Nanobody changes at a site on a phage gp6-like head-tail connector protein

A tryptophan near the C-terminus was the most distinctive residue of this site on the phage gp6-like head-tail connector protein. The binder was a 126-residue nanobody. All structures and effects on binding were computed, and none was measured. Residues are numbered sequentially along each chain, without an antibody numbering scheme.

Target sequence: MTILSVIDLKEHLNITEGTDDTLIASKIGAAEAWIAQFIGVALDDAETFPDGTPEPIKEAIRQLVAHLYENREATLVGISITDVSPGLFDLMAPYRVWEF

Starting nanobody: QVQLVESGGGLVQAGGSLRLSCAASGRTDRIGIVGWFRQAQGKEREFVATIAWAISRTYYTNSVKGRFTISRDDATNTVYLQMNSLKPEDTAIYYCAAADYRSNRRVDREEYYNYWGQGTQVTVSS

The predicted pose of the binder on its target:
């Protein structure tokens, strides 16, 4: 289950047709997994996020999906997150779970 | 760039207390964690304690739990290490260190800390 739906991302991207629905779904999965790995917990983790996924994390998903959609041949392997959007770290950093 | 300046070190008798301070300046908005490492003469530098900047969560190596307390003053961007019940084996140079919020999430690995102070000597006599 994803945090955001294809419909959510189509609204963000101002897309009305269905041609790319499967592609967008794939990019949502990739973006959410990457962000979860950075944060250190699942984005819907009930202990960390008792009120649900924070809105800044959802915005980070939208921005990363938009980048991956606009750059369809780009991969997350070898991509610095700062190259995607300078503000992406600012959205995620307060929610990072540090480990011992 | 982040600058870290330690203070508060000195000579104290076993059982005594000291409070170390680490004042952070510069791009402090990019700090993820700030903590302390120490290096005794002839030994490798080791993790002591760290505090997560945004949520004030604290982490301690086992040998200092219950004796040391790390805290942060948001108003002054200063991190404190309150050291109680000091033992001769606590004698070391204590270094303040900070990691960027993009660094590896492990708090106890010195290679993930980007910024370092010059150190302050703590000497605990028996």
């Amino acid at each position: 289950m994803t945090i955001l739906s294809v419909i959510d991302l189509k609204e963000h991207l101002n897309i009305t047709e269905g041609t790319d629905d499967t592609l967008i779904a794939s990019k949502i999965g990739a973006a959410e997994a990457w962000i979860a790995q950075f944060i250190g917990v699942a984005l819907d983790d009930a202990e960390t996020f008792p009120d649900g996924t924070p809105e800044p994390i959802k915005e980070a998903i939208r921005q990363l999906v938009a980048h991956l959609y606009e750059n369809r041949e780009a991969t997350l392997v070898g991509i610095s997150i700062t190259d995607v959007s300078p503000g992406l770290f600012d959205l995620m950093a307060p929610y990072r779970v540090w480990e011992f | 760039q982040v600058q870290l300046v330690e203070s508060g070190g000195g000579l104290v008798q076993a059982g005594g207390s000291l409070r170390l301070s680490c004042a952070a300046s510069g791009r402090t908005d990019r700090i993820g964690i700030v903590g302390w490492f120490r290096q005794a003469q002839g030994k490798e530098r080791e993790f002591v304690a760290t505090i997560a900047w945004a949520i004030s969560r604290t982490y301690y190596t086992n040998s200092v739990k219950g004796r040391f307390t790390i805290s942060r003053d948001d108003a002054t961007n200063t991190v404190y290490l309150q050291m109680n019940s000091l033992k001769p084996e606590d004698t070391a140079i204590y270094y303040c260190a900070a990691a960027d919020y993009r660094s590896n999430r492990r708090v106890d690995r010195e290679e993930y800390y980007n910024y370092w102070g010059q150190g302050t000597q703590v000497t605990v006599s028996s």

At the start, binder CDR3 ran along target R96 to F100, with R105 and V107 forming backbone hydrogen bonds to E99. Binder I33, Y59, R105 and V107 surrounded target W98, while binder Y101 reached the helix bearing target F89, D90 and A93. Each mutant was built on the running best, initially this design. All changes were in the binder.

Mutant 1. I33A+N104P+R106K altered CDR1 and CDR3. I33 had packed on target W98, N104 had grazed R96 and W98, and R106 had lain against E99. The changes appeared to leave predicted affinity much higher, and this became the running best. A33 still met W98, and K106 added packing and a backbone hydrogen bond at target F100. Binder A54 and I55 gained target Y95, although R105 lost its salt bridge to E99. A smaller residue beside W98 and a proline-stiffened loop may have improved the fit, but no change was isolated.

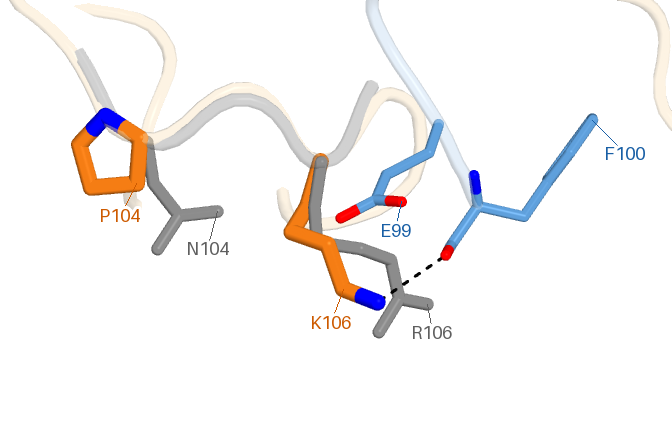
R106K and N104P near target E99 and F100, with old side chains gray, new ones orange and target residues blue. The close-ups each come from a single predicted structure, whose polar contacts are dashed; a bond that most other predictions lack is treated as absent in the text.

Mutant 2. G32W+R57H replaced a CDR1 glycine that skimmed target W98 and a CDR2 arginine hydrogen-bonded to target T48. The outcome for predicted engagement was a large loss. The mutant could not be placed reliably on the target. Tryptophan may have been too bulky at 32, or histidine too short to reach T48.

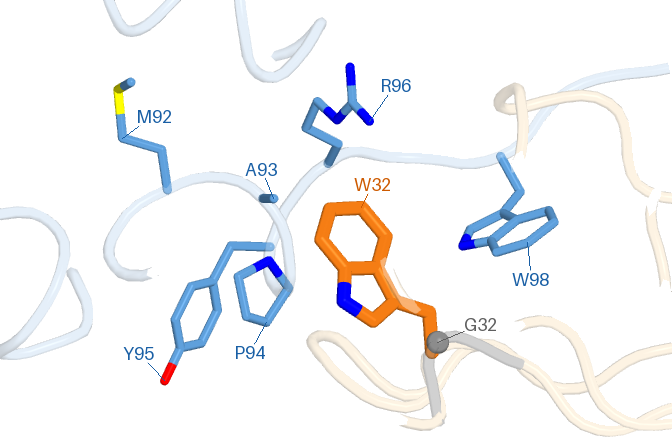
G32W with target M92 to R96 and W98.

Mutant 3. A54P+A99L+K106R changed CDR2 A54, which rested on target P94 and Y95, and two CDR3 residues: A99, against target W98, and K106, against E99 and F100. Compared with the running best, predicted binding was far weaker. No dependable binding mode emerged. Proline could have distorted CDR2, and leucine could have crowded W98.

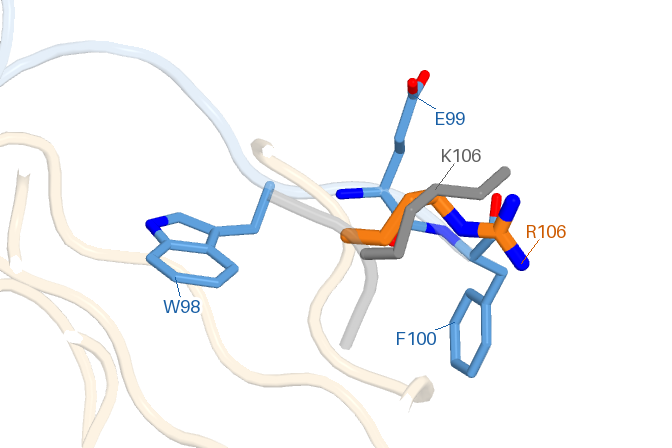
K106R with target W98, E99 and F100.

Mutant 4. A99G+P104S altered the two CDR3 residues that respectively packed on and brushed target W98. This binder was predicted to underperform the running best. G99 hardly reached W98, S104 remained peripheral, and binder K106 lost its hold on target F100. Both changes allowed more backbone freedom, which may have loosened the loop.

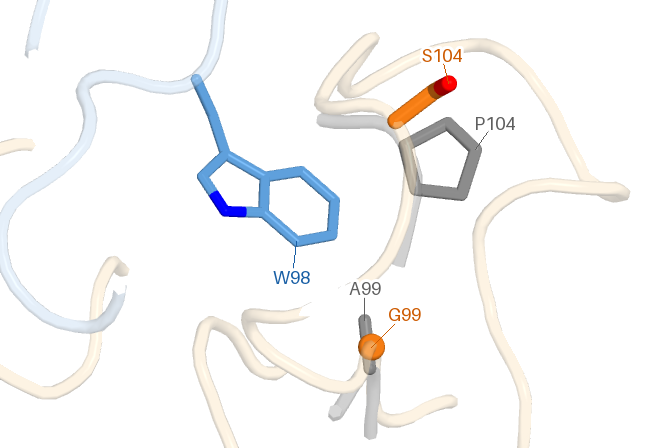
A99G and P104S beside target W98.

Mutant 5. A54G+D108P removed the CDR2 methyl group on target P94 and Y95 and the CDR3 aspartate on target F100. Modelled affinity appeared much lower. The placement was too uncertain to assign contacts. Lost packing at 54 was one possible cause, and backbone strain from a proline next to binder V107 was another.

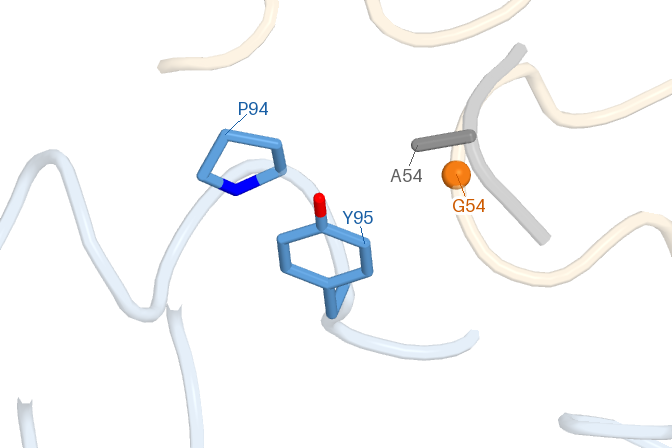
A54G beside target P94 and Y95.

Mutant 6. G32M+R105F+V107L changed the glycine near target W98 and both CDR3 residues paired with the E99 backbone. R105 had also packed on target R96 to W98, and V107 on W98 to F100. The result for computed engagement was a large loss, with no credible complex. Phenylalanine removed a positive charge near target R96, but any benefit may have been outweighed by poorly fitting side chains along the paired backbones.

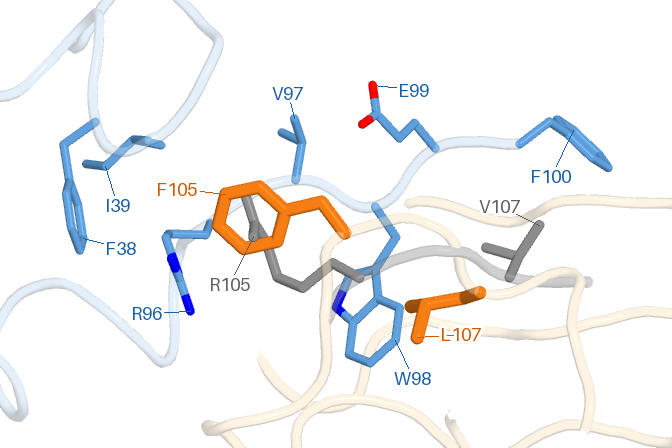
R105F and V107L with target F38, I39 and R96 to F100.

Mutant 7. I55V+A99P shortened the CDR2 residue covering target T48, F49, Y95 and V97 and replaced the alanine on target W98. Against the running best, binding was predicted to be weaker. The nanobody shifted, with V55 retaining only T48 and P99 still on W98. Binder R27 and R30 reached target D90, while S56 lost T48 and P50. The new polar contacts apparently did not make up for the reduced CDR2 packing.

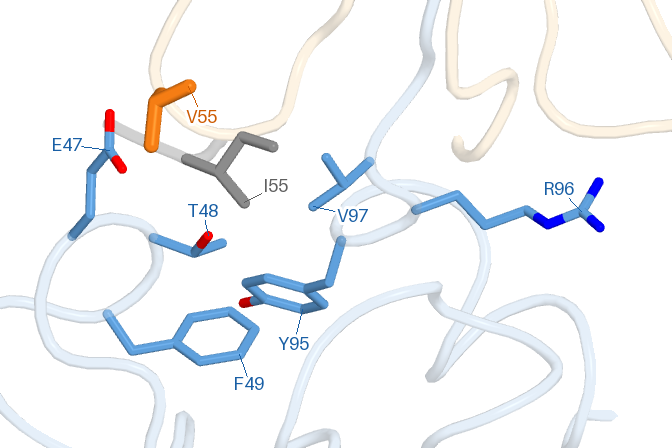
I55V with target E47 to F49 and Y95 to V97.

Mutant 8. I55Y+Y101F changed the same isoleucine and the CDR3 tyrosine that hydrogen-bonded to target D90 and packed on A93 and P94. The mutant was expected to bind less well than the running best. Y55 bonded to the target Y95 backbone but lost F49 and V97, and binder A54 lost P94 and Y95. F101 packed on target F89 and A93 and made a backbone bond to R96, but lacked the hydroxyl for D90. Either that missing bond or the disturbed CDR2 could have been responsible.

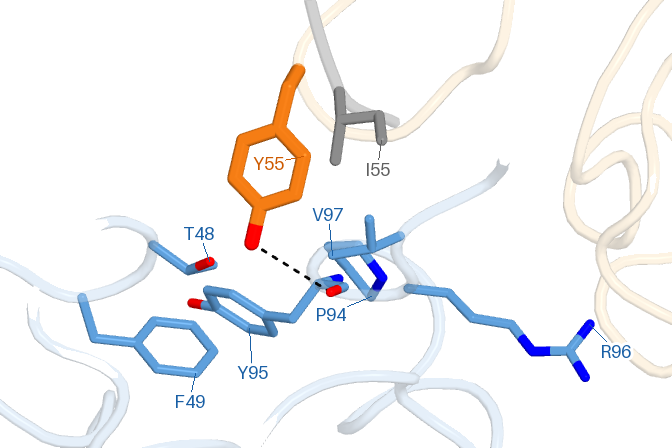
I55Y with target T48, F49 and P94 to V97.

Mutant 9. K106W+D108N changed two CDR3 residues lying against target F100, of which K106 also touched E99. The pair appeared to lower predicted affinity. Both new residues kept that packing, and binder R105 regained its salt bridge to target E99. However, W106 made no hydrogen bond to the F100 backbone. A flexible amine probably suited this acidic end of the target better than a large ring.

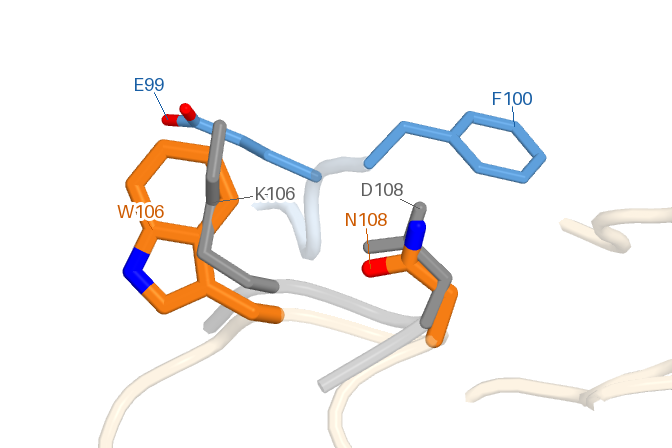
K106W and D108N beside target E99 and F100.

Mutant 10. Y101I+K106A replaced the residues that hydrogen-bonded to target D90 and to the F100 backbone, respectively. The outcome for modelled engagement was a large loss. I101 still packed on target A93 and P94, whereas A106 scarcely reached W98 and E99. Neither side chain could donate a hydrogen bond, so the loss of two polar anchors was a likely explanation.

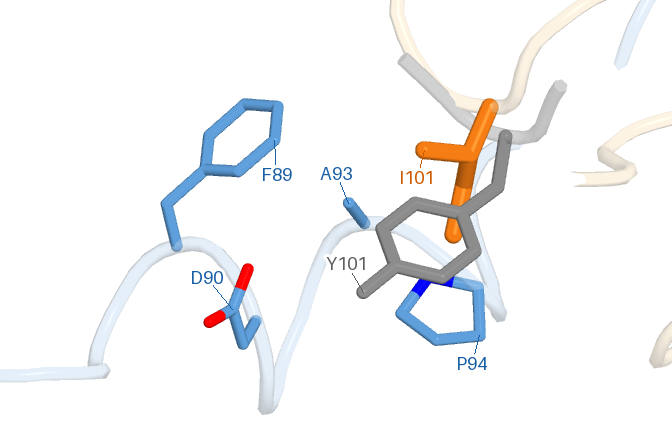
Y101I with target F89, D90, A93 and P94.

Mutant 11. Y101K+V107I changed the tyrosine on target D90, A93 and P94 and the valine on W98 to F100. Relative to the running best, computed binding was far weaker, and the placement on the target was unreliable. Lysine could in principle have paired with D90, but it offered no ring for packing. The extra carbon at 107 may also have hindered backbone pairing.

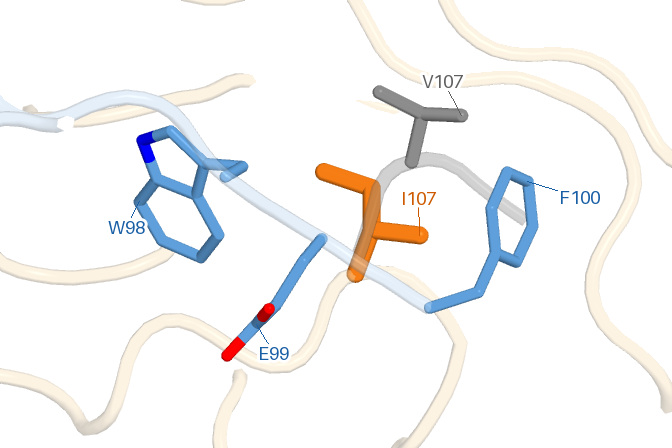
V107I with target W98, E99 and F100.

Mutant 12. Y101W+R102Y altered that tyrosine and its CDR3 neighbour, which packed on target F89 and formed a salt bridge with D90. This binder was predicted to fall far short of the running best. W101 touched only A93 and Y102 only F89, while binder S56 lost target T48 and P50. Neither new ring bonded to D90, suggesting that aromatic bulk alone did not satisfy this helix.

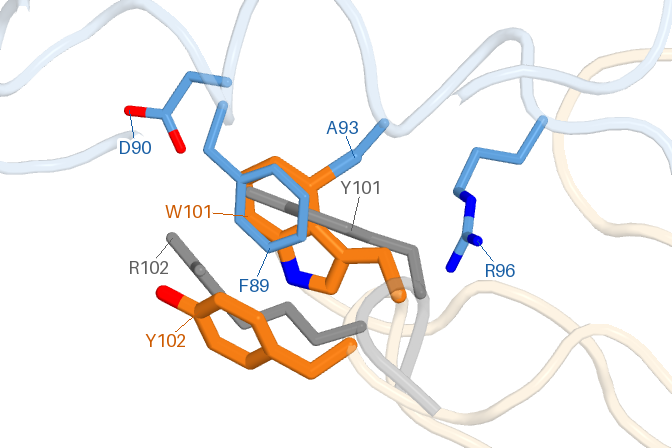
Y101W and R102Y with target F89, D90, A93 and R96.

Mutant 13. T28I+S56K changed a CDR1 threonine with no persistent target contact and a CDR2 serine that packed on target P50 and paired with the T48 backbone. Predicted affinity appeared higher, and this became the running best. Neither new residue made a lasting contact. Binder Y101 gained target F89, while several packing contacts, including K106 on F100, were lost. The contacts did not explain the gain, though lysine may have complemented the target's net negative charge.

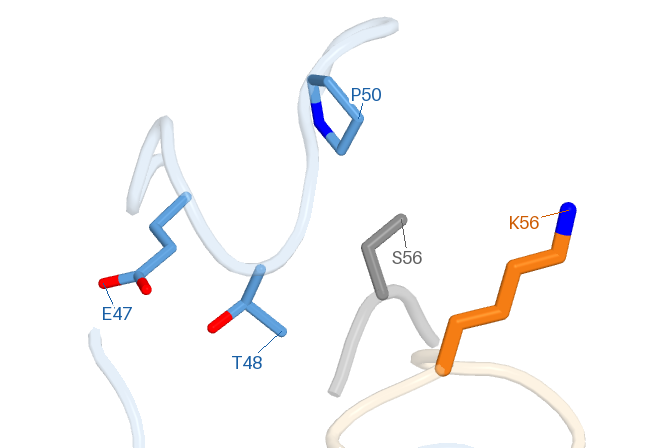
S56K near target E47, T48 and P50.

Mutant 14. R57W+R105Y+D108E replaced the arginine bonded to target T48, the arginine running along R96 to E99, and the aspartate on F100. The effect on predicted engagement was a large loss, and no trustworthy arrangement was found. As in mutants 2 and 6, rings had replaced these arginines, whose reach and flexibility may have been needed.

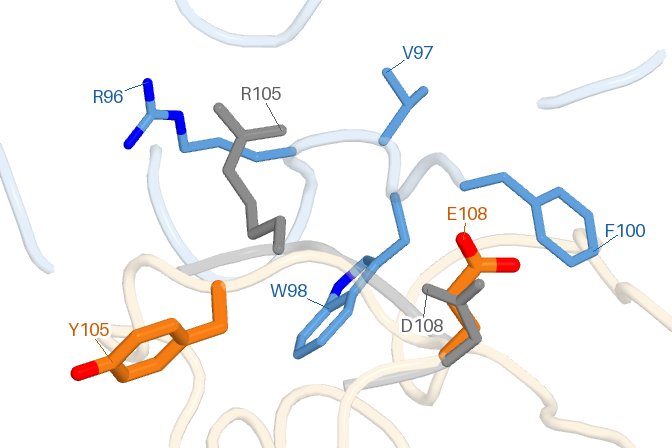
R105Y and D108E with target R96 to W98 and F100.

Mutant 15. A33V+A99K enlarged the CDR1 and CDR3 alanines that packed on target W98. Set against the running best, modelled binding was far weaker. Both new residues still touched W98, and CDR3 gained backbone bonds to target R96. However, binder A54 and I55 lost target Y95, and I55 also lost T48. Extra bulk around the tryptophan may have held CDR2 away from the surface.

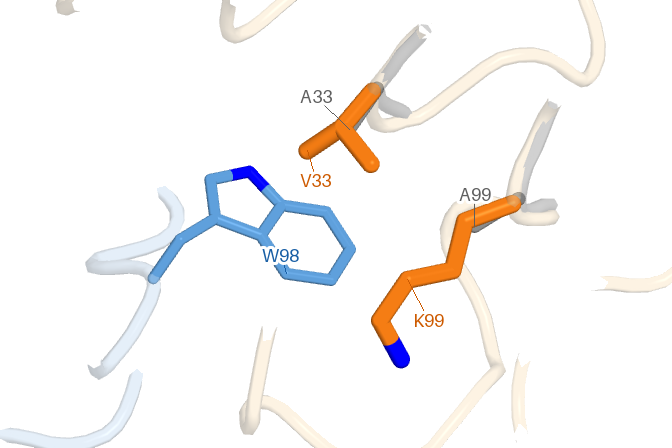
A33V and A99K beside target W98.

Mutant 16. A33P+K106R changed the alanine on target W98 and the lysine, which now formed a salt bridge with E99 as well as its bond to the F100 backbone. The mutant was predicted to underperform the running best by a wide margin. R106 packed on both residues but made neither polar contact, although binder R105 picked up a salt bridge to E99. P33 stayed on W98, but binder A99 lost it. Both changes plausibly undid features of mutant 1.

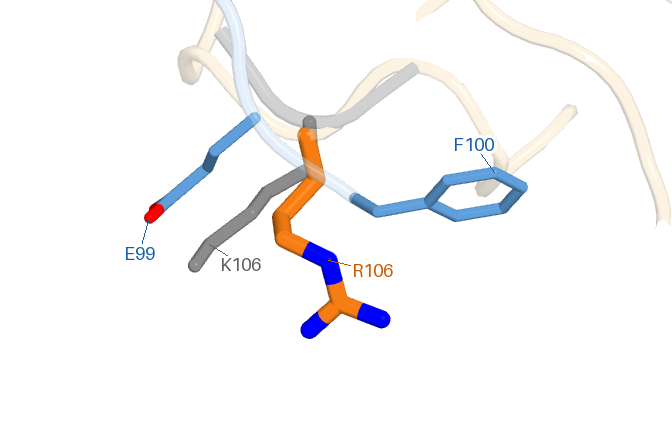
K106R beside target E99 and F100.

Mutant 17. A54M+R102I replaced the CDR2 alanine on target Y95 and the CDR3 arginine that contacted target F89 and D90. This binder was predicted to outbind the running best and was carried forward. M54 covered both P94 and Y95, I102 kept F89 without the D90 salt bridge, and binder K106 regained packing on target F100. Nonpolar side chains probably suited these ring-rich patches, although their separate contributions were unknown.

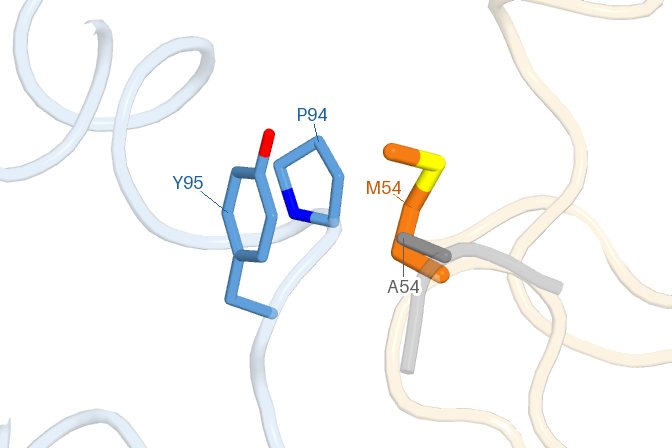
A54M beside target P94 and Y95.

Mutant 17 was the best design overall, carrying T28I+I33A+A54M+S56K+R102I+N104P+R106K. Its interface was modelled with confidence, and its predicted binding was far stronger than that of the starting nanobody.

Final nanobody: QVQLVESGGGLVQAGGSLRLSCAASGRIDRIGAVGWFRQAQGKEREFVATIAWMIKRTYYTNSVKGRFTISRDDATNTVYLQMNSLKPEDTAIYYCAAADYISPRKVDREEYYNYWGQGTQVTVSS

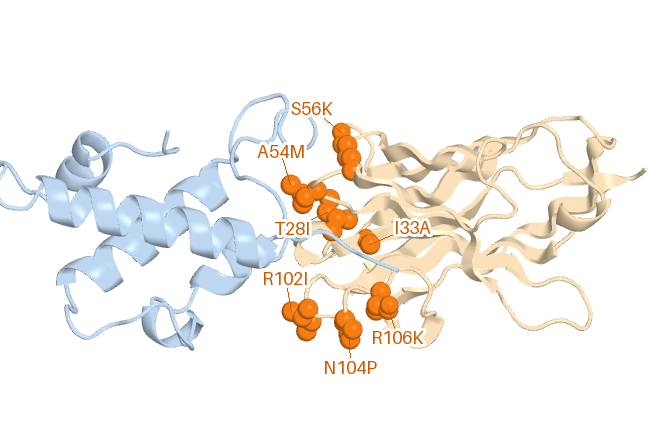
The whole final complex, with the target pale blue, the binder pale orange and side chains that differ from the start as orange spheres.

The predictions favored a binder that enclosed target W98 and paired with the adjacent backbone, though every preference was inferred from combined changes. Around W98, they favored alanines at binder 33 and 99, with Y59 alongside. Binder R105 and V107 supplied the backbone pairing with target E99, and K106 and D108 met F100, with lysine preferred at 106 for its hydrogen bond. On the target helix, the favored residue at binder 101 was tyrosine, offering a ring for F89 and A93 and a hydroxyl for D90, with isoleucine at 102 also on F89. Methionine at binder 54 and isoleucine at 55 together covered target P94, Y95 and V97.

The predictions disfavored added bulk at binder 32, 33, 99 and 107, rings in place of R57 or R105, glycine or proline at 54 and 99, and any tested replacement of I55, Y101, K106 or D108. Additional salt bridges did not rescue mutants that had lost packing or hydrogen bonds elsewhere.